The binding site on bacterial enamine/imine deaminase poses a problem of mixed chemistry. Two helical stretches and their adjoining loops set small nonpolar side chains among charged residues and backbone groups, so a binder has to cover the greasy parts without leaving buried polar atoms unpaired. All structures and changes in binding described here come from computation, not experiment.

Target sequence: MSKKQAFGASHVPLSPAVRAGDTVYISGQVPMGADGKIVDGGIEVQTAQVLENIKAALALAGASMEDVVKTTIWLEDARDFGRMNAIYATYFPKDPPARTTVESRLMIDIKIEIEAIAYAPQK

Starting minibinder, 68 residues: SRPRTPDEVELERLLEEFIWLAVGTTPPELIAAKNAFIDARNSDEETYQRAVRRFIAAAAAYYAELRR

Folding the sequences together gives this model.
């Protein structure tokens, strides 16, 4: 009997989503578009793409954005905080999750990365 | 890249105010305006600038509601 279930594939050693009981863990998402490339654009465009990728990863594990209880946001440039928030708020329009936001260098040339944790009891 | 229009500068300035976003429900028109803005990034200039103006209006209306 497995205590965890992994969802999705990656060429690096991570699973896009992992379910452990009622809890779903989403690996940090980057603003990669459907063509496999980092999307061109400012913080608004990259934030939207990352949150769409989180939504897709949640769906692999049978969860949705409304199930998210915690996010962690890494910003390459702290001056992007307000413009990032403006987009972010539209993905969590009611009862937004708990959150940590920090400024940090990121592992690739991007403006933002977000990870999420969801509470999504299965029926 | 081309110089930003006055509306683009105003949009950026308004969106920076989300540093102080109060808790509550994000209005449906603000969400719709954001979607139009993101979708218009690859559209012709007039479509893009209409999306910019719509986003300005939605953000300003939201802030007016928060101040009441």
């Amino acid at each position: 009997m497995s205590k965890k279930q992994a969802f999705g594939a990656s060429h690096v050693p991570l699973s896009p989503a992992v379910r452990a009981g009622d809890t779903v863990y989403i690996s940090g998402q980057v603003p990669m578009g459907a063509d496999g490339k980092i999307v061109d654009g400012g913080i608004e465009v990259q934030t939207a793409q990352v949150l769409e990728n989180i939504k897709a990863a949640l769906a692999l594990a049978g969860a949705s954005m409304e199930d998210v209880v915690k996010t962690t946001i890494w910003l390459e440039d702290a001056r992007d905080f307000g413009r990032m928030n403006a987009i972010y708020a539209t993905y969590f329009p009611k009862d937004p999750p708990a959150r940590t936001t920090v400024e940090s260098r990121l592992m690739i040339d991007i403006k933002i990365e977000i990870e999420a944790i969801a509470y999504a009891p299965q029926k | 890249s081309r110089p930003r229009t006055p509306d683009e500068v105003e949009l950026e300035r308004l969106l920076e105010e989300f540093i102080w976003l109060a808790v509550g429900t994000t209005p449906p028109e603000l969400i719709a305006a954001k979607n139009a803005f993101i979708d218009a990034r690859n559209s012709d200039e007039e479509t893009y600038q209409r999306a910019v103006r719509r986003f300005i209006a939605a953000a300003a209306a939201y802030y007016a509601e928060l101040r009441r």

The binder's first helix lies against target residues Phe81 to Ala86, and the following loop meets Ala89, Thr90 and Pro93. Its second helix runs from there to the target's Glu44, Val45 and Ala48, while its third touches Ile87. Each candidate is made from the baseline, the best design so far, and compared with it.

## Candidate 1

If the binder takes on Glu12Asp+Glu16Gln+Gly24Asn, its engagement with the target will likely be severely impaired. In the baseline, both first-helix glutamates lie against target Arg83, with Glu12 forming a salt bridge, while loop residue Gly24 only grazes the target. Shortening one acid and neutralizing the other may leave Arg83 poorly paired, but the variant has no reliable bound structure to confirm this.

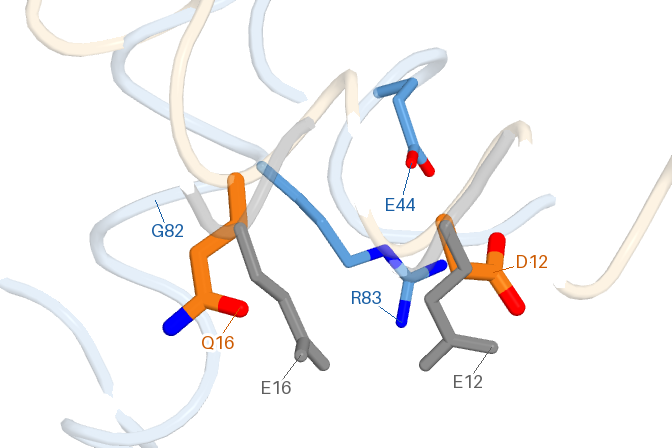
Glu12Asp+Glu16Gln overlaid on the baseline pose near target Glu44 and Arg83, with old side chains gray, new ones orange and target residues blue. Each close-up shows one of several predicted models, with close polar atoms joined by dashes; the text goes by what most predictions agree on, which may be fewer bonds.

## Candidate 2

Of the baseline and the Arg4Met+Leu15Trp+Thr26Val variant, the better predicted binder is the baseline, by far. Arg4 makes no lasting contact, but Leu15 nestles among target Glu44, Arg83 and Ala86, and loop residue Thr26 hydrogen-bonds to the backbone of target Ala89. The variant cannot be placed with confidence. Tryptophan may be too bulky, and valine lacks threonine's hydroxyl.

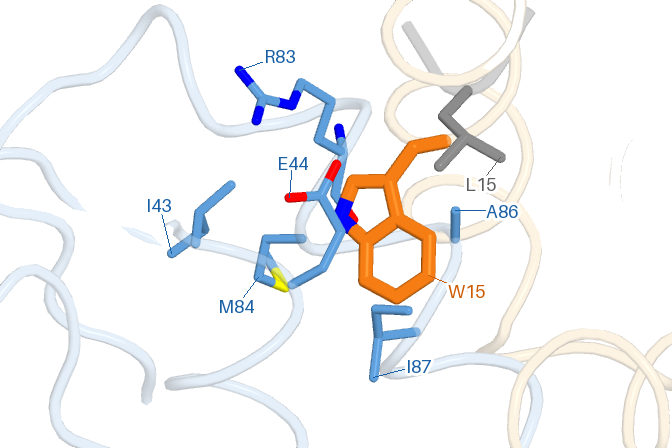
Leu15Trp overlaid on the baseline pose among target Glu44, Arg83, Ala86 and Ile87.

## Candidate 3

When Glu12Asp+Leu15Phe+Lys34Ala is introduced, the modelled complex is much weaker and its geometry uncertain. Lys34, on the second helix, rests against target Ile87, Thr90 and Tyr91 and hydrogen-bonds to the last. Alanine is probably too short to do this, though the two mutations facing target Arg83 may share the blame.

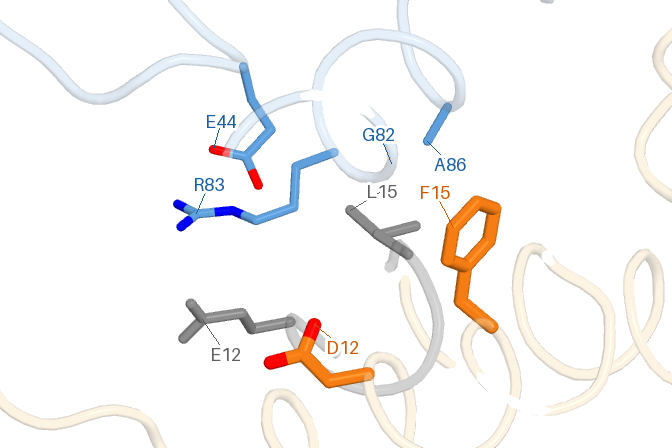
Leu15Phe+Glu12Asp overlaid on the baseline pose near target Glu44, Arg83 and Ala86.

## Candidate 4

Judged against the baseline, the Ile31Lys+Lys34Tyr+Ile38Lys variant's computed hold is far looser, with no dependable pose. On the second helix, Ile31 covers target Thr90 and Pro93, and Ile38 covers Glu44, Val45 and Ala48. Burying charges in their place is plausibly costly, but that cannot be separated from the replacement of Lys34.

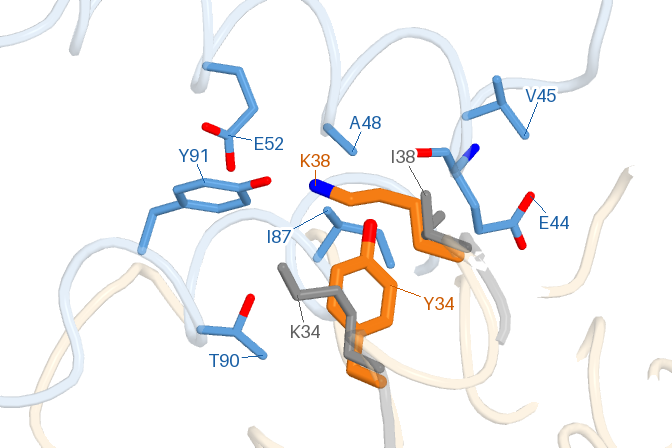
Lys34Tyr+Ile38Lys overlaid on the baseline pose near target Val45, Ala48, Thr90 and Tyr91.

## Candidate 5

With Glu16Asp+Ile31Lys+Ile38Arg, engagement is expected to be greatly impaired. The same two isoleucines become charged, now with Lys34 intact, and again no trustworthy complex emerges. This suggests that at least one needs to stay nonpolar, although the shorter acid beside target Arg83 could contribute.

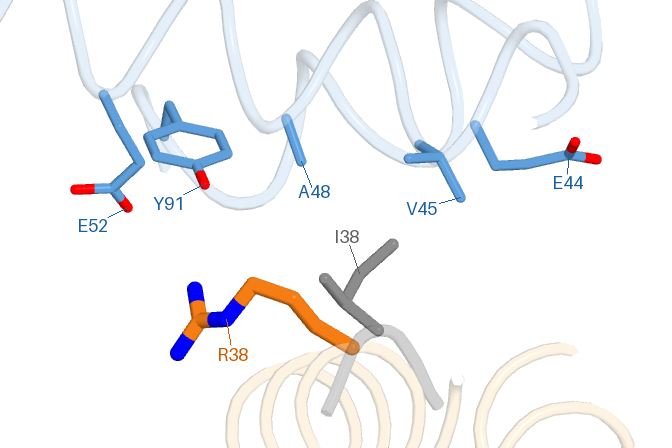
Ile38Arg overlaid on the baseline pose near target Val45, Ala48 and Glu52.

## Candidate 6

Between the baseline and the Phe18Tyr variant, the predictions favor the baseline. Phe18, on the first helix, sits over target Gly82, Asn85 and Ala86. The added hydroxyl may be hard to accommodate so close to the target helix, but the variant's placement is too uncertain to tell.

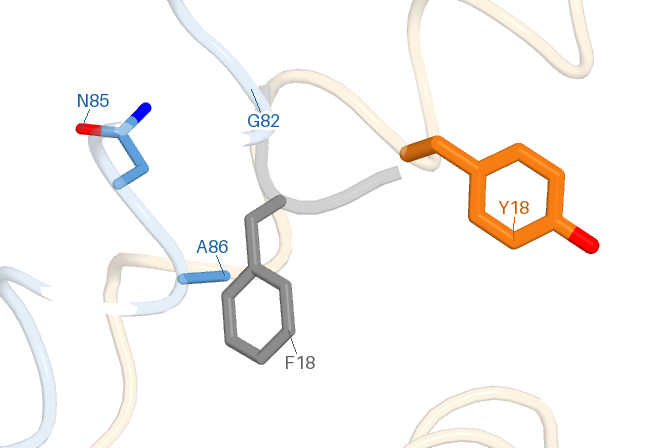
Phe18Tyr overlaid on the baseline pose near target Gly82, Asn85 and Ala86.

## Candidate 7

When Leu30Thr is introduced, the predicted complex is weaker and has no well-defined pose. Leu30 only brushes target Thr90, so contacts explain little. Threonine's branched side chain suits helices less well and may unsettle the binder's second helix.

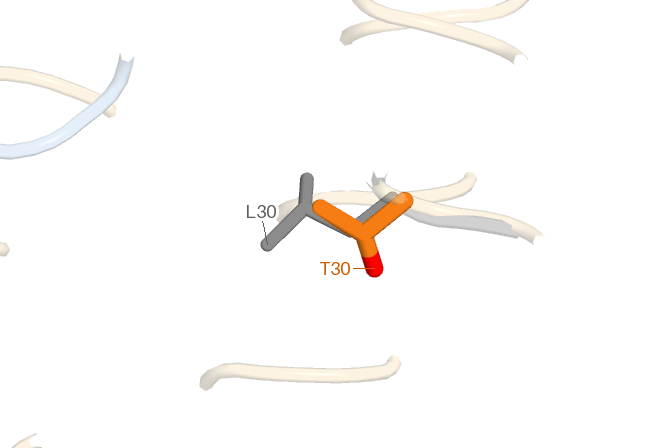
Leu30Thr, with no target residue near enough to be drawn.

## Candidate 8

Against the baseline, the Arg41Tyr variant's predicted hold is firmer. Arginine at this second-helix position touches only target Val45. Tyrosine keeps that contact and also lies against Asp40 and Gly41 in the target's loop, hydrogen-bonding to their backbone. Binder Ile19 additionally reaches target Gly82. A rigid ring with a polar tip seems suited to a spot where nonpolar surface meets accessible backbone. Arg41Tyr joins the baseline.

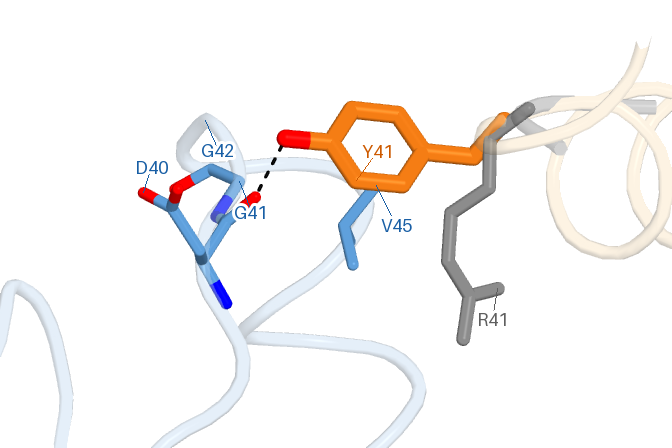
Arg41Tyr beside target Asp40, Gly41, Gly42 and Val45.

## Candidate 9

If the binder takes on Glu16Asp+Val23Thr+Lys34Phe, its modelled engagement is sharply impaired, and its position becomes unclear. Loop residue Val23 hardly meets target Pro96, while Glu16 contacts Arg83. Phenylalanine cannot reproduce Lys34's hydrogen bond to target Tyr91, a plausible cause that this combination does not isolate.

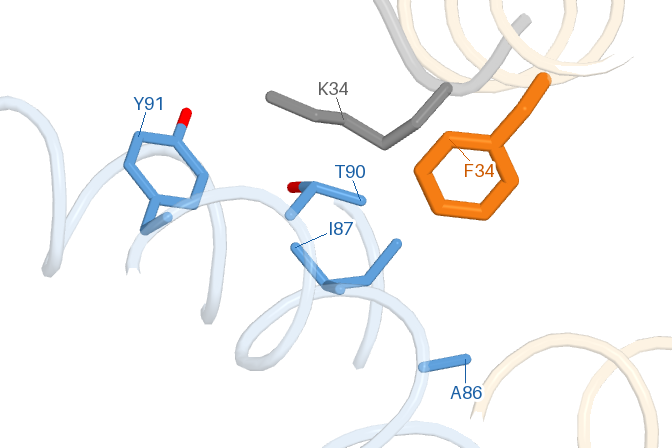
Lys34Phe beside target Ile87, Thr90 and Tyr91.

## Candidate 10

Of the baseline and the Ile19Pro+Ile38Lys+Tyr41Arg variant, the baseline is predicted to bind far better. No credible pose is available, and each mutation is suspect. Proline may distort the first helix beside target Phe81 and Gly82, lysine brings charge to target Val45 and Ala48, and arginine undoes the favorable Arg41Tyr.

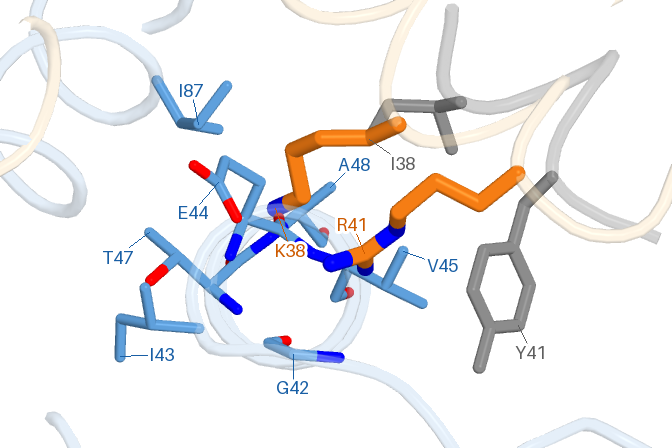
Tyr41Arg+Ile38Lys overlaid on the baseline pose near target Gly42, Glu44, Val45 and Ala48.

## Candidate 11

When Phe18Tyr is introduced alongside Tyr41, the computed complex is again weaker. This time the contacts can be read: the ring keeps target Asn85 and Ala86 but trades Gly82 for Ala89, and binder Thr26 loses its packing against Ala89. The hydroxyl may shift the ring at the expense of the binder's loop.

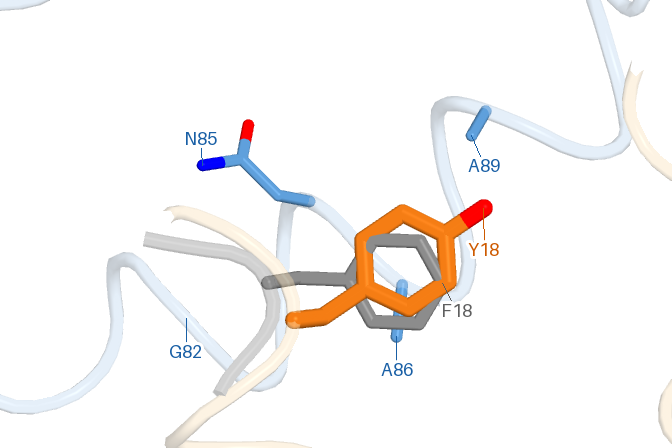
Phe18Tyr beside target Gly82, Asn85, Ala86 and Ala89.

## Candidate 12

Judged against the baseline, the Ile31Leu variant's expected hold is much looser, with no settled binding mode. Leucine matches isoleucine in size and greasiness but branches one carbon farther out. The fit against target Thr90 and Pro93 therefore appears to depend on shape as well as hydrophobicity.

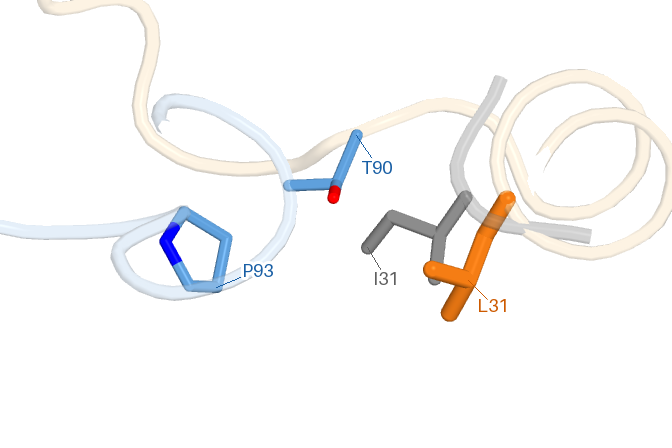
Ile31Leu beside target Thr90 and Pro93.

## Candidate 13

With Glu16Arg, the binder's engagement is predicted to be impaired. An acid lying against target Arg83 becomes another positive charge. Repulsion is the natural inference, although the variant's contacts cannot be assigned reliably.

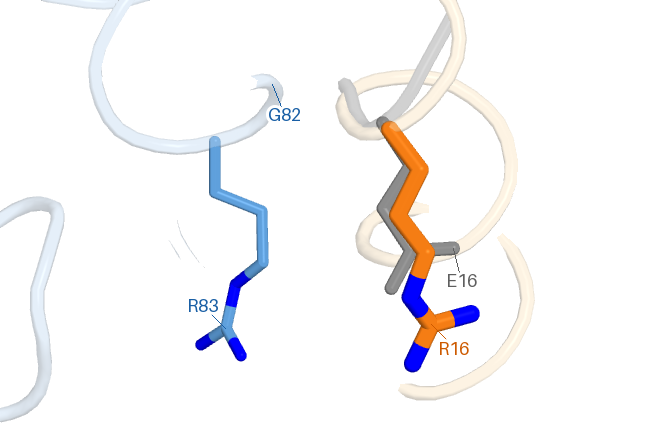
Glu16Arg beside target Gly82 and Arg83.

## Candidate 14

Of the baseline and the Ile19Gly variant, the better predicted binder is the variant. Isoleucine's contacts with target Phe81 and Gly82 give way to a hydrogen bond from the glycine backbone to Asn85, and binder Trp20 takes over Phe81. Meanwhile, Glu16 draws away from target Arg83, and Phe18 from Gly82 and Asn85. Glycine usually destabilizes a helix, but here removing the side chain may let the backbone and neighboring tryptophan settle closer. Ile19Gly is carried forward.

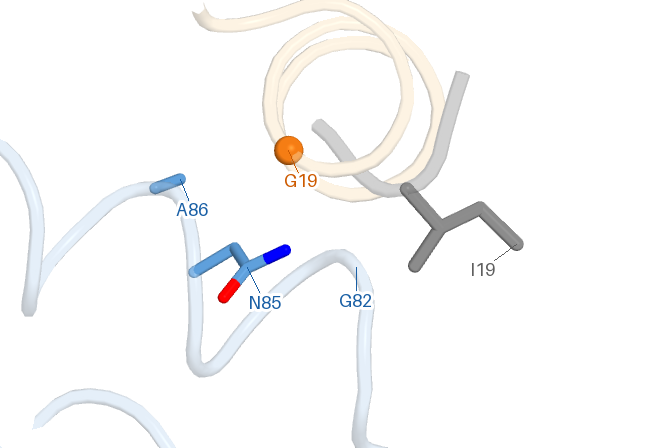
Ile19Gly near target Gly82, Asn85 and Ala86, with the old binder overlaid on the new pose.

## Candidate 15

When Phe37Trp is introduced, the modelled complex is weaker. The larger second-helix ring keeps target Glu44 and adds Val45, while binder Trp20 gains packing against Gly82 and Lys34 against Tyr91. However, binder Ile38 loses target Val45, and Leu15 loses Arg83. Tryptophan may be displacing contacts worth more than those it brings.

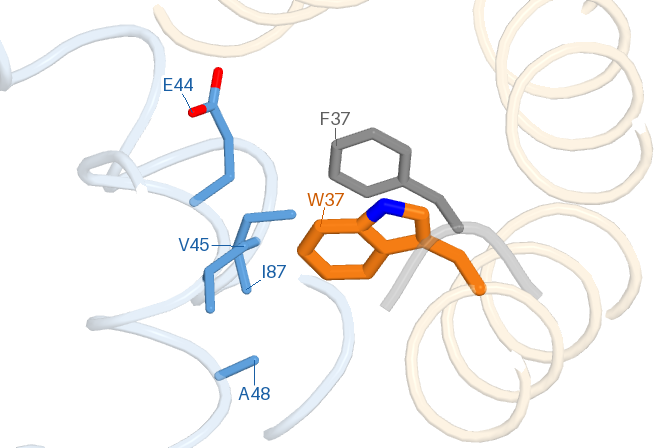
Phe37Trp beside target Glu44, Val45, Ala48 and Ile87.

## Candidate 16

Against the baseline, the Glu16Asp+Phe18Ile+Ile38Phe variant's computed hold is far firmer. Phe38 retains target Val45 and Ala48 and extends along that helix to Gln49 and Glu52. Position 18 still touches target Ala86, and position 16 remains marginal. Elsewhere, binder Trp20 gains packing against Gly82 and Thr26 against Ala89, although Lys34 loses a hydrogen bond to target Thr90 and Glu12 approaches the like-charged Glu44.

The wider reach of Phe38 is an attractive explanation, but none of these mutations is tested alone. All three enter the baseline.

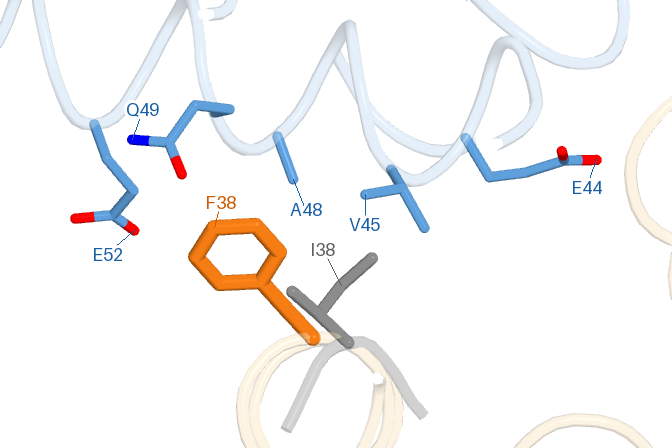
Ile38Phe beside target Val45, Ala48, Gln49 and Glu52.

## Candidate 17

If the binder takes on Lys34His, its engagement is expected to be roughly preserved. Like lysine, histidine lies against target Ile87, Thr90 and Tyr91 and hydrogen-bonds to Tyr91. Since histidine is usually neutral, packing and hydrogen bonding may matter more here than charge. The baseline keeps Lys34.

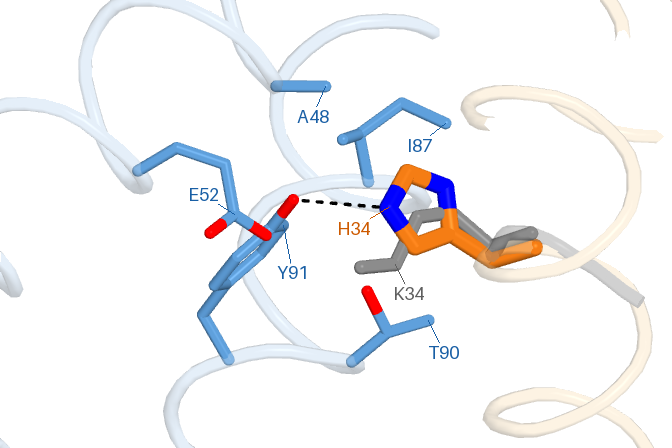
Lys34His beside target Ile87, Thr90 and Tyr91.

## What the target wants

The best design overall is candidate 16, which carries Glu16Asp+Phe18Ile+Ile19Gly+Ile38Phe+Arg41Tyr. It is predicted to bind far better than the start, with a confidently modelled interface.

Final sequence: SRPRTPDEVELERLLDEIGWLAVGTTPPELIAAKNAFFDAYNSDEETYQRAVRRFIAAAAAYYAELRR

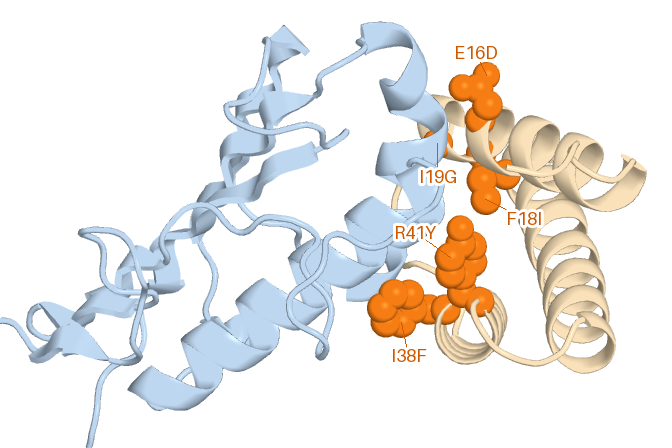
The final complex, with the target pale blue, the binder pale orange and side chains that differ from the start shown as orange spheres.

On the binder's second helix, the predictions favor isoleucine at 31 against target Thr90 and Pro93, and lysine or histidine at 34 to hydrogen-bond with Tyr91. They favor an aromatic cluster around target Val45: Phe37, Tyr41 reaching the backbone of Asp40 and Gly41, and Phe38, which is supported only in combination.

On the first helix, the favored design pairs Glu12 with target Arg83 and sets nonpolar Leu15 and Ile18 against Ala86. Gly19 offers its backbone to target Asn85, and Trp20 covers Phe81. Thr26 ties the binder's loop to the backbone of target Ala89 and Pro93, while Leu30 and Phe55 add nonpolar cover for Thr90 and Ile87, respectively.

The predictions disfavor arginine at 16, tyrosine at 18, threonine at 30, leucine at 31 and tryptophan at 37. Less certainly, because the evidence comes from combined mutations, they also argue against positive charge at 31 or 38, large rings at 15, and disturbing the polar contacts of binder positions 12, 26 and 34.